Side-chain swaps in a nanobody against phosphoribosylglycinamide formyltransferase

Our target is phosphoribosylglycinamide formyltransferase from Actinomycetota, an enzyme of purine biosynthesis. The site we are looking at combines strands, loops and a helix near the C-terminus. Much of it is nonpolar, with some polar and acidic side chains mixed in.

Here is the target sequence: MSARLVVLASGWGSNAQSIINAEKAQLLDVQVVGVVSNHLDAFVLTRARDAAIPAFHVGREEGEDRHTYDSRLAHVVKALKPEVVVLAGWMRILSNHFITAVGAPIINVHPALPGEFAGTQAIERAFAERDSGRASSGVMVHLVPDEGVDDGPVLGTTVVPILESDMLEDFATRMHQAEHHLLVNVLSQFTATISHLSS

And here is the starting nanobody: QVQLQESGGGLVQPGGSLRLSCAASGFTFRAFVDSWVRQAPGEGREWVSSILLGGGVAYYADSVKGRFTIARDNVKNTLYLLMDSLKSDDTAVYYCARMELRTARISWGQGTQVTVSS

Computed backbone of the complex, before any changes:
Amino acid sequence: MSARLVVLASGWGSNAQSIINAEKAQLLDVQVVGVVSNHLDAFVLTRARDAAIPAFHVGREEGEDRHTYDSRLAHVVKALKPEVVVLAGWMRILSNHFITAVGAPIINVHPALPGEFAGTQAIERAFAERDSGRASSGVMVHLVPDEGVDDGPVLGTTVVPILESDMLEDFATRMHQAEHHLLVNVLSQFTATISHLSS
Amino acid sequence: QVQLQESGGGLVQPGGSLRLSCAASGFTFRAFVDSWVRQAPGEGREWVSSILLGGGVAYYADSVKGRFTIARDNVKNTLYLLMDSLKSDDTAVYYCARMELRTARISWGQGTQVTVSS
Repeated sequence: MSARLVVLASGWGSNAQSIINAEKAQLLDVQVVGVVSNHLDAFVLTRARDAAIPAFHVGREEGEDRHTYDSRLAHVVKALKPEVVVLAGWMRILSNHFITAVGAPIINVHPALPGEFAGTQAIERAFAERDSGRASSGVMVHLVPDEGVDDGPVLGTTVVPILESDMLEDFATRMHQAEHHLLVNVLSQFTATISHLSS
Repeated sequence: QVQLQESGGGLVQPGGSLRLSCAASGFTFRAFVDSWVRQAPGEGREWVSSILLGGGVAYYADSVKGRFTIARDNVKNTLYLLMDSLKSDDTAVYYCARMELRTARISWGQGTQVTVSS
């Protein structure tokens, strides 16, 4: 039985694309039942449509508070009946209200190792520490139990070297490739486990 | 509600071993992830290890790989952390946590103190 998956993303959607590719290649036993973005013109929505996956824009309305927005977002996501929700470049902090209302496990990918570089621009911040002798960073995939930023039960990590010859773009490319690979591997194990324990 | 209770902490010399246990009681749905989390005084929490449904190990923190082993006895509904080659840096309060995947809710134990001191 394929696990029902919903992807939330705010932009380019390369992590979402890696999931879609893995589904089509039968490397993941999932059905991506929807891709949701908070930006109308996010390229991830085009990626979804090109793959014949329902694409949804749920943008914040002018003057709308966070709780009201998260209620509307949760309503859209719940209607897709996800068994797993993946944050793949989602650029907003989800409220406890959203997390509780959705009622399915939420998995996030973050380009840092646990306890490091929480929040935005983690790749850039890690690269800047090369001047102080940092030789590596990494990526993690973790569950989102509450509003904690990049803080929750870790499901997998990958260490990514920072090379002396790197420009930022070289390191960022290596980090994004590690994200794609780790996310697909973790999802494969996670969804297989959920499918075997269902019922 | 599931209730979690850790035991097995104590004082141990560097290089020593401990086994922590986390007994779960009360109702829980079958779909969950169990974790060990530690917190040293004045530090943030560190997710030490997680075990997926059906017993597959998902994660060990780099600081404990090769020294710690997470295991779950599904018959006894008990989570274990086998700690070998203990170091002073392992000194912390250790908590078990269960995340129920249907609801995304997390339950915490009360914690057990591990002190590694010569």

Residues are numbered sequentially along each chain, not by an antibody scheme. All structures and changes in binding are computed, and none is measured in the lab.

In the starting model, the nanobody's CDR3 lies against target Pro105, Leu143 and Pro145, while CDR2 reaches the helix and the stretch around target Val154. Framework residues Arg45 and Trp47 meet the loop carrying target Asp151. We compare each variant with the best design so far, which I call the template.

We begin with G54N, in CDR2, and predicted affinity decreases. The glycine only grazes target Leu197, and with asparagine the nanobody cannot be placed reliably. The loop may need glycine's backbone freedom, though the contacts cannot tell us.

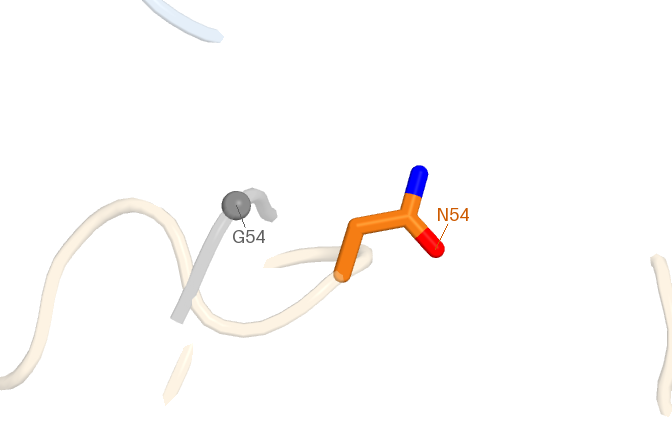
G54N, with the old side chain gray and the new one orange; target residues, blue in these close-ups, are too distant to appear here. Only one of the repeated predictions is pictured each time, with dashes for its possible hydrogen bonds; a bond that most other predictions lack is treated as absent in the text.

L52H, also in CDR2, is computed to be unfavorable. Leucine rests against target Phe190, whereas the histidine variant yields no trustworthy complex. A polar ring is probably a poor partner for this greasy part of the helix.

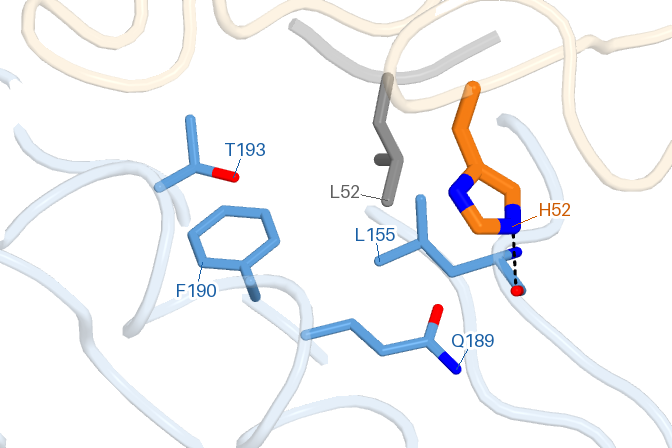
L52H with target Leu155, Gln189, Phe190 and Thr193.

With I106L, in CDR3, the modelled interaction gets much stronger. Both isomers touch target Pro145, so the visible changes lie elsewhere. Binder Tyr59 gains a hydrogen bond to target Gln189. Binder Trp47 trades its hydrogen bond to target Asp151 and its contacts with Gly152 and Pro153 for packing against Pro114 and Thr157. Moving the side chain's branch point may let the whole nanobody seat differently. This variant becomes the template.

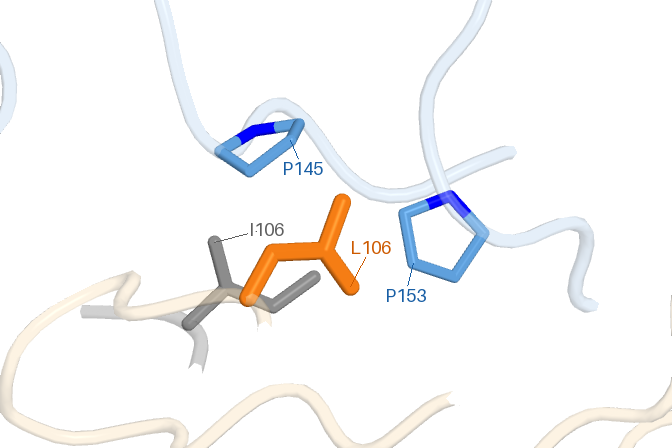
I106L beside target Pro145 and Pro153.

On this new background we see G54N again, and predicted affinity falls sharply. Here the glycine has no persistent target contact, yet asparagine once more leaves the binding mode uncertain. That suggests a role in shaping the loop.

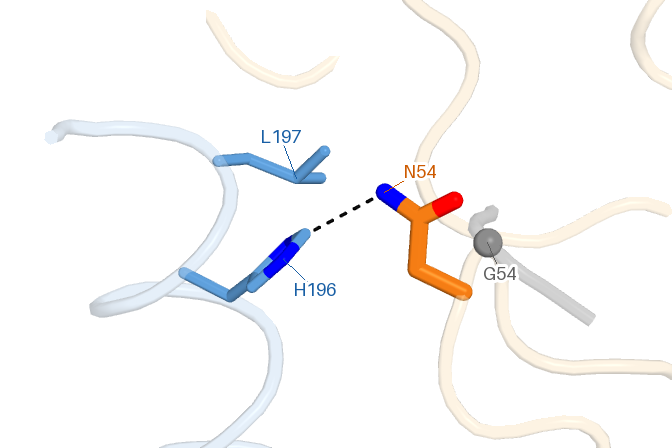
G54N near target His196 and Leu197.

Next is L52Q, which makes the modelled interaction much weaker. The template's leucine lies against target Phe190 and Thr193, and no dependable arrangement emerges with glutamine. Taken with histidine, this suggests that the position needs nonpolar packing.

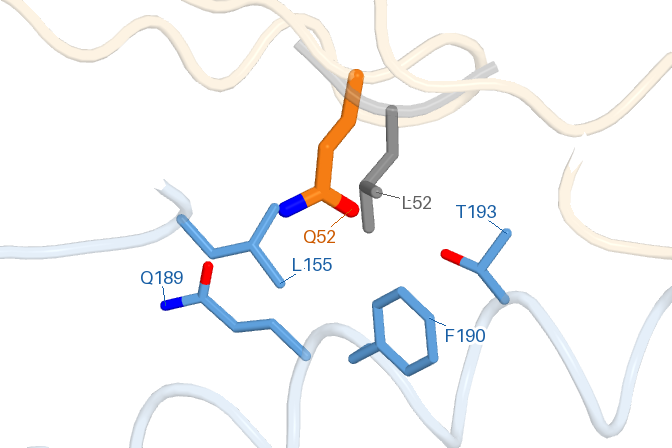
L52Q with target Leu155, Gln189, Phe190 and Thr193.

A31D, in CDR1, leaves predicted affinity about where it was. Alanine brushes target Leu197, while aspartate finds no lasting partner. Binder Val33, Tyr59 and Asp62 lose contacts with target Leu155, Gly156 and Val159, respectively, at no clear cost. Perhaps the charge can face solvent at this edge. The template keeps alanine.

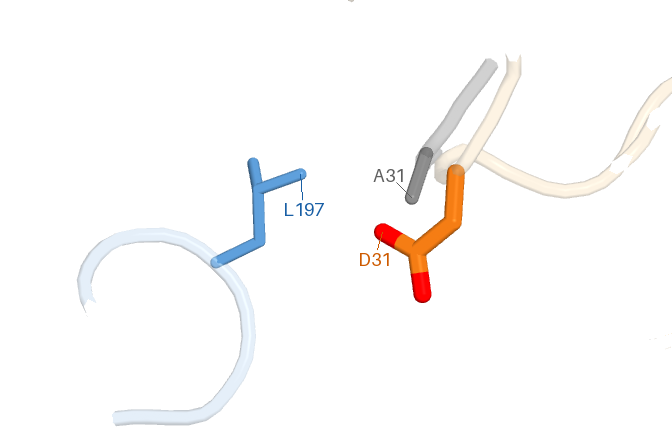
A31D near target Leu197.

The CDR2 swap A58L is computed to be favorable. Alanine has no consistent contact, but leucine reaches target Leu155, plausibly burying more nonpolar surface. Binder Arg45 also gains a salt bridge to target Asp151, and binder Trp47 moves from target Pro114 and Thr157 back to Gly152 and Pro153. Binder Val57 lets go of target Gln189. We carry A58L forward along with I106L.

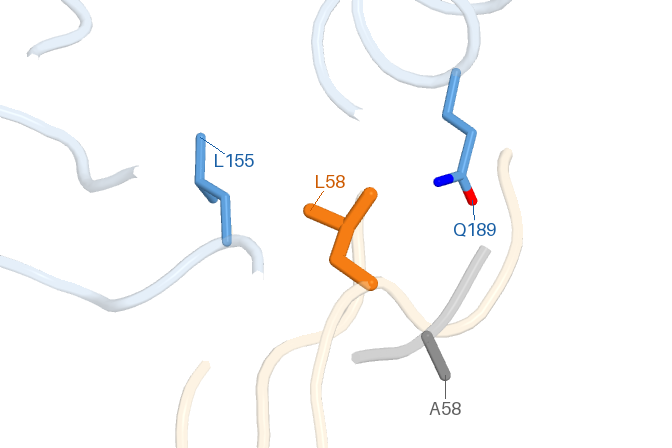
A58L with target Leu155 and Gln189.

When we make A104G, in CDR3, predicted affinity decreases. Alanine and glycine both just skim target Pro145, so the contacts do not explain the loss. Glycine might make the loop too flexible, and the template stays as it is.

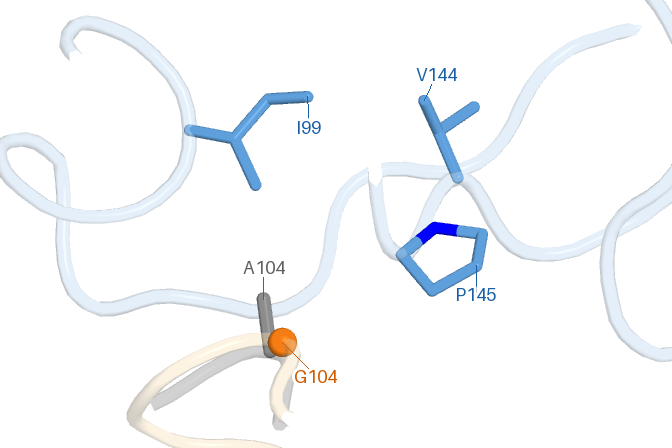
Binder swap A104G with target Ile99, Val144 and Pro145.

Elsewhere in CDR3, M99A is computed to be roughly neutral. Methionine presses against target Leu143, Pro145 and Pro153, while alanine keeps only glancing contact with Leu143 and Pro153. The salt bridge from binder Arg45 to target Asp151 disappears as well. Apparently neither that bridge nor methionine's full reach is essential, but without a gain we keep methionine.

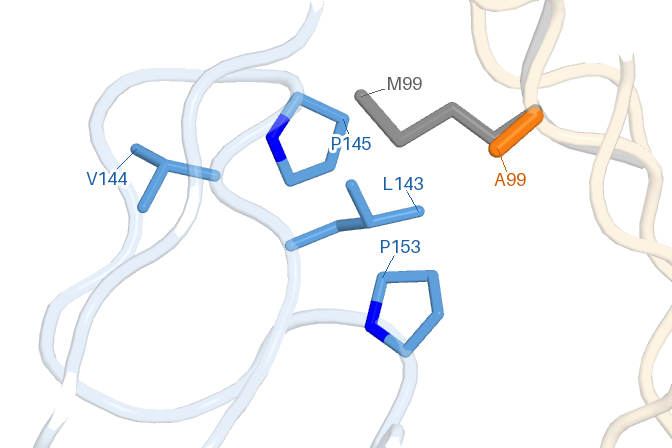
M99A among target Leu143, Val144, Pro145 and Pro153.

Two residues along, L101W weakens the modelled interaction. Leucine sits among target Pro105, Leu143 and Phe190, but tryptophan lies against Ile194 and Leu197 on the helix instead. Binder Val33, Leu58 and Ala104 pick up contacts, while binder Leu52 loses target Thr193 and binder Met99 loses target Pro145. I infer that the ring is too large for leucine's niche, and that the new contacts do not compensate.

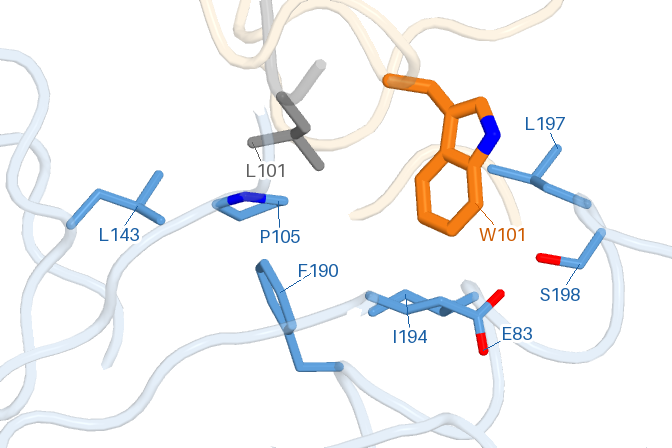
L101W with target residues including Pro105, Leu143, Phe190, Ile194 and Leu197.

M99W is computed to be strongly unfavorable. Tryptophan retains target Leu143 and Pro145 and exchanges Pro153 for Pro105. Meanwhile, binder Leu53 gains target Leu197 and binder Leu101 loses target Leu143. Plenty of contact remains, so the likely problem is a rigid, bulky ring crowding its neighbors.

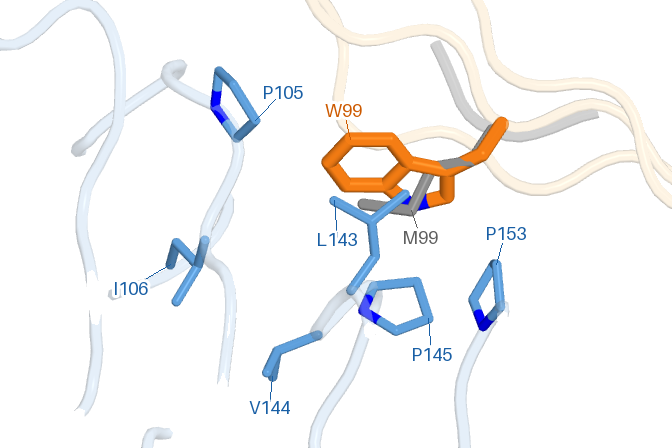
M99W with target residues including Pro105, Leu143, Pro145 and Pro153.

With M99V, predicted affinity is essentially unchanged. Of methionine's partners, valine holds only target Leu143, which binder Leu101 no longer touches. As with alanine, a small nonpolar residue seems sufficient, and the template is unaltered.

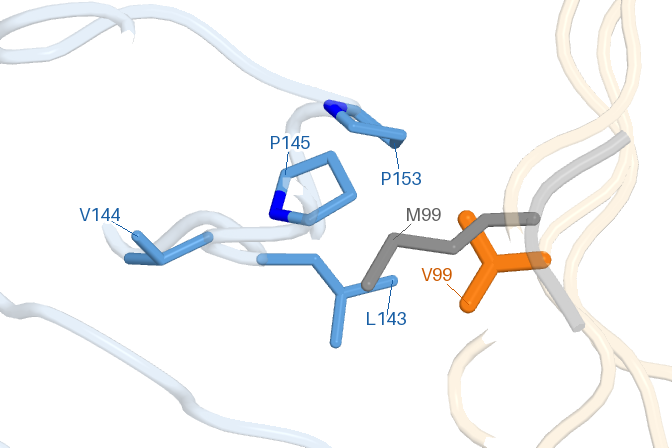
M99V beside target Leu143, Val144, Pro145 and Pro153.

Now take S35D, in CDR1, where the modelled interaction gets far weaker. Serine makes light contact with target Pro153, and the aspartate variant has no reliable docking geometry. A plausible reason is the cost of taking a charge out of water next to a nonpolar surface.

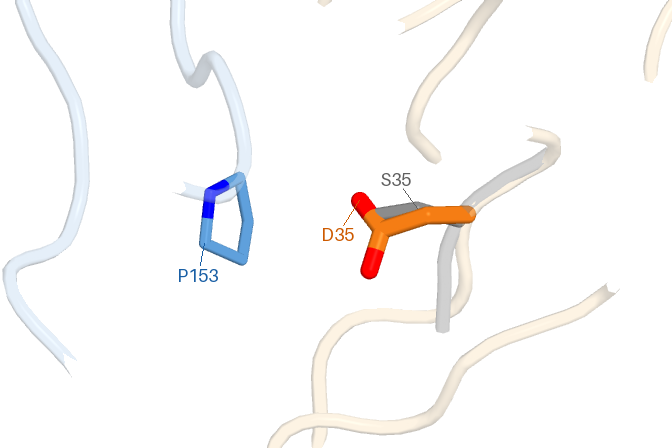
S35D beside target Pro153.

For M99I, predicted affinity goes down. Isoleucine touches target Leu143, Pro145 and Pro153, just as methionine does, and binder Ala104 gains contact with the target's own Ala104. Binder Leu101 loses target Leu143, but that also happens with valine, so it cannot explain the result alone. Perhaps small residues fit freely here, while larger ones need methionine's flexibility.

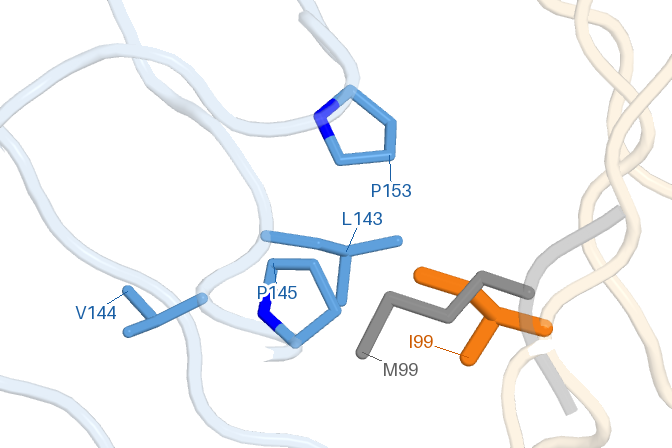
M99I with target Leu143, Val144, Pro145 and Pro153.

Back in CDR2, L53S increases predicted affinity. Leucine and serine alike make only marginal contact with target Thr193. Farther away, binder Ala104 settles against target Ala104 and Pro105, and binder Leu101 loses target Leu143. A small polar residue may suit a spot where leucine buries little, although the local contacts leave the reason open. This swap joins the template.

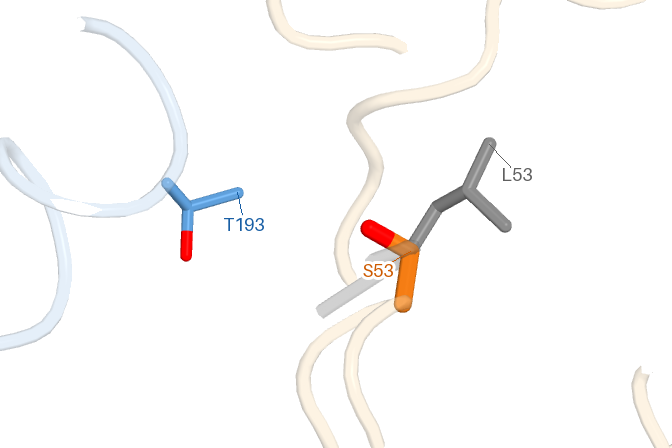
L53S near target Thr193.

S50D, at the base of CDR2, is computed to be highly unfavorable. Serine hydrogen bonds to the backbone of target Val154. Aspartate also makes such a bond and adds packing against target Pro153 and Val154, while binder Arg45 gains a salt bridge to target Asp146. However, binder Val33 loses target Leu155, and binder Trp47 loses both target Val154 and its hydrogen bond to the Gly152 backbone. Burying a carboxylate and disturbing these neighbors probably outweighs the additions, so serine stays.

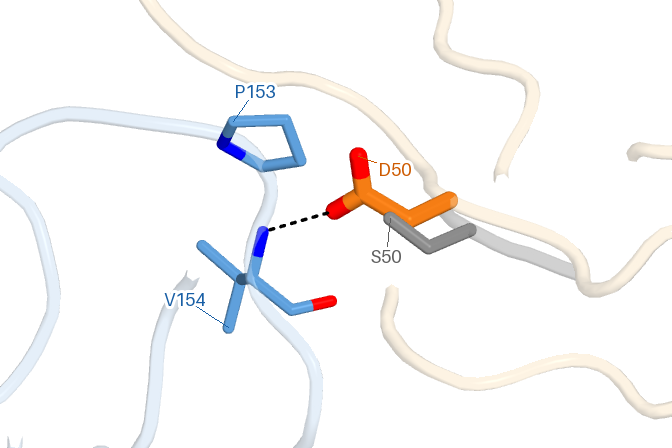
S50D with target Pro153 and Val154.

The best design overall is therefore L53S/A58L/I106L. Its predicted affinity is far above that of the start, and its interface is modelled with confidence.

Its sequence is: QVQLQESGGGLVQPGGSLRLSCAASGFTFRAFVDSWVRQAPGEGREWVSSILSGGGVLYYADSVKGRFTIARDNVKNTLYLLMDSLKSDDTAVYYCARMELRTARLSWGQGTQVTVSS

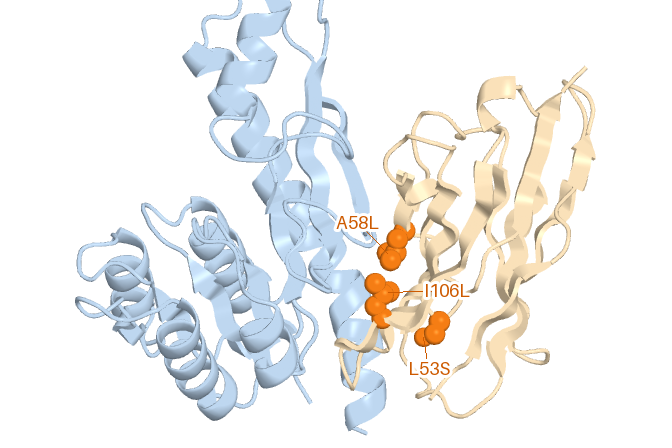
The whole final complex, with the target pale blue, the binder pale orange and the side chains of L53S/A58L/I106L as orange spheres.

So what does this target want from a binder? The predictions favor medium-sized nonpolar side chains across the site. Binder Leu106 meets target Pro145, and binder Leu58 meets target Leu155 and Gln189. Binder Leu52 lies along the helix, and binder Leu101 fits among target Pro105, Phe190 and Ile194. Binder Val33, Arg45, Trp47 and Tyr59 supply further packing and the polar links to target Asp151, though no swap tests them directly.

Around that core, the models favor small binder residues: serine at 50 for its hydrogen bond to the target backbone, serine at 35 and 53, glycine at 54 and alanine at 104. Position 99 accepts methionine, alanine or valine about equally.

The predictions argue against aspartate at binder positions 35 and 50, although it is tolerated at 31. They also disfavor polar replacements at 52, asparagine at 54, glycine at 104, isoleucine at 99, and tryptophan at either 99 or 101. On this surface, they reward a side chain's fit more than its bulk.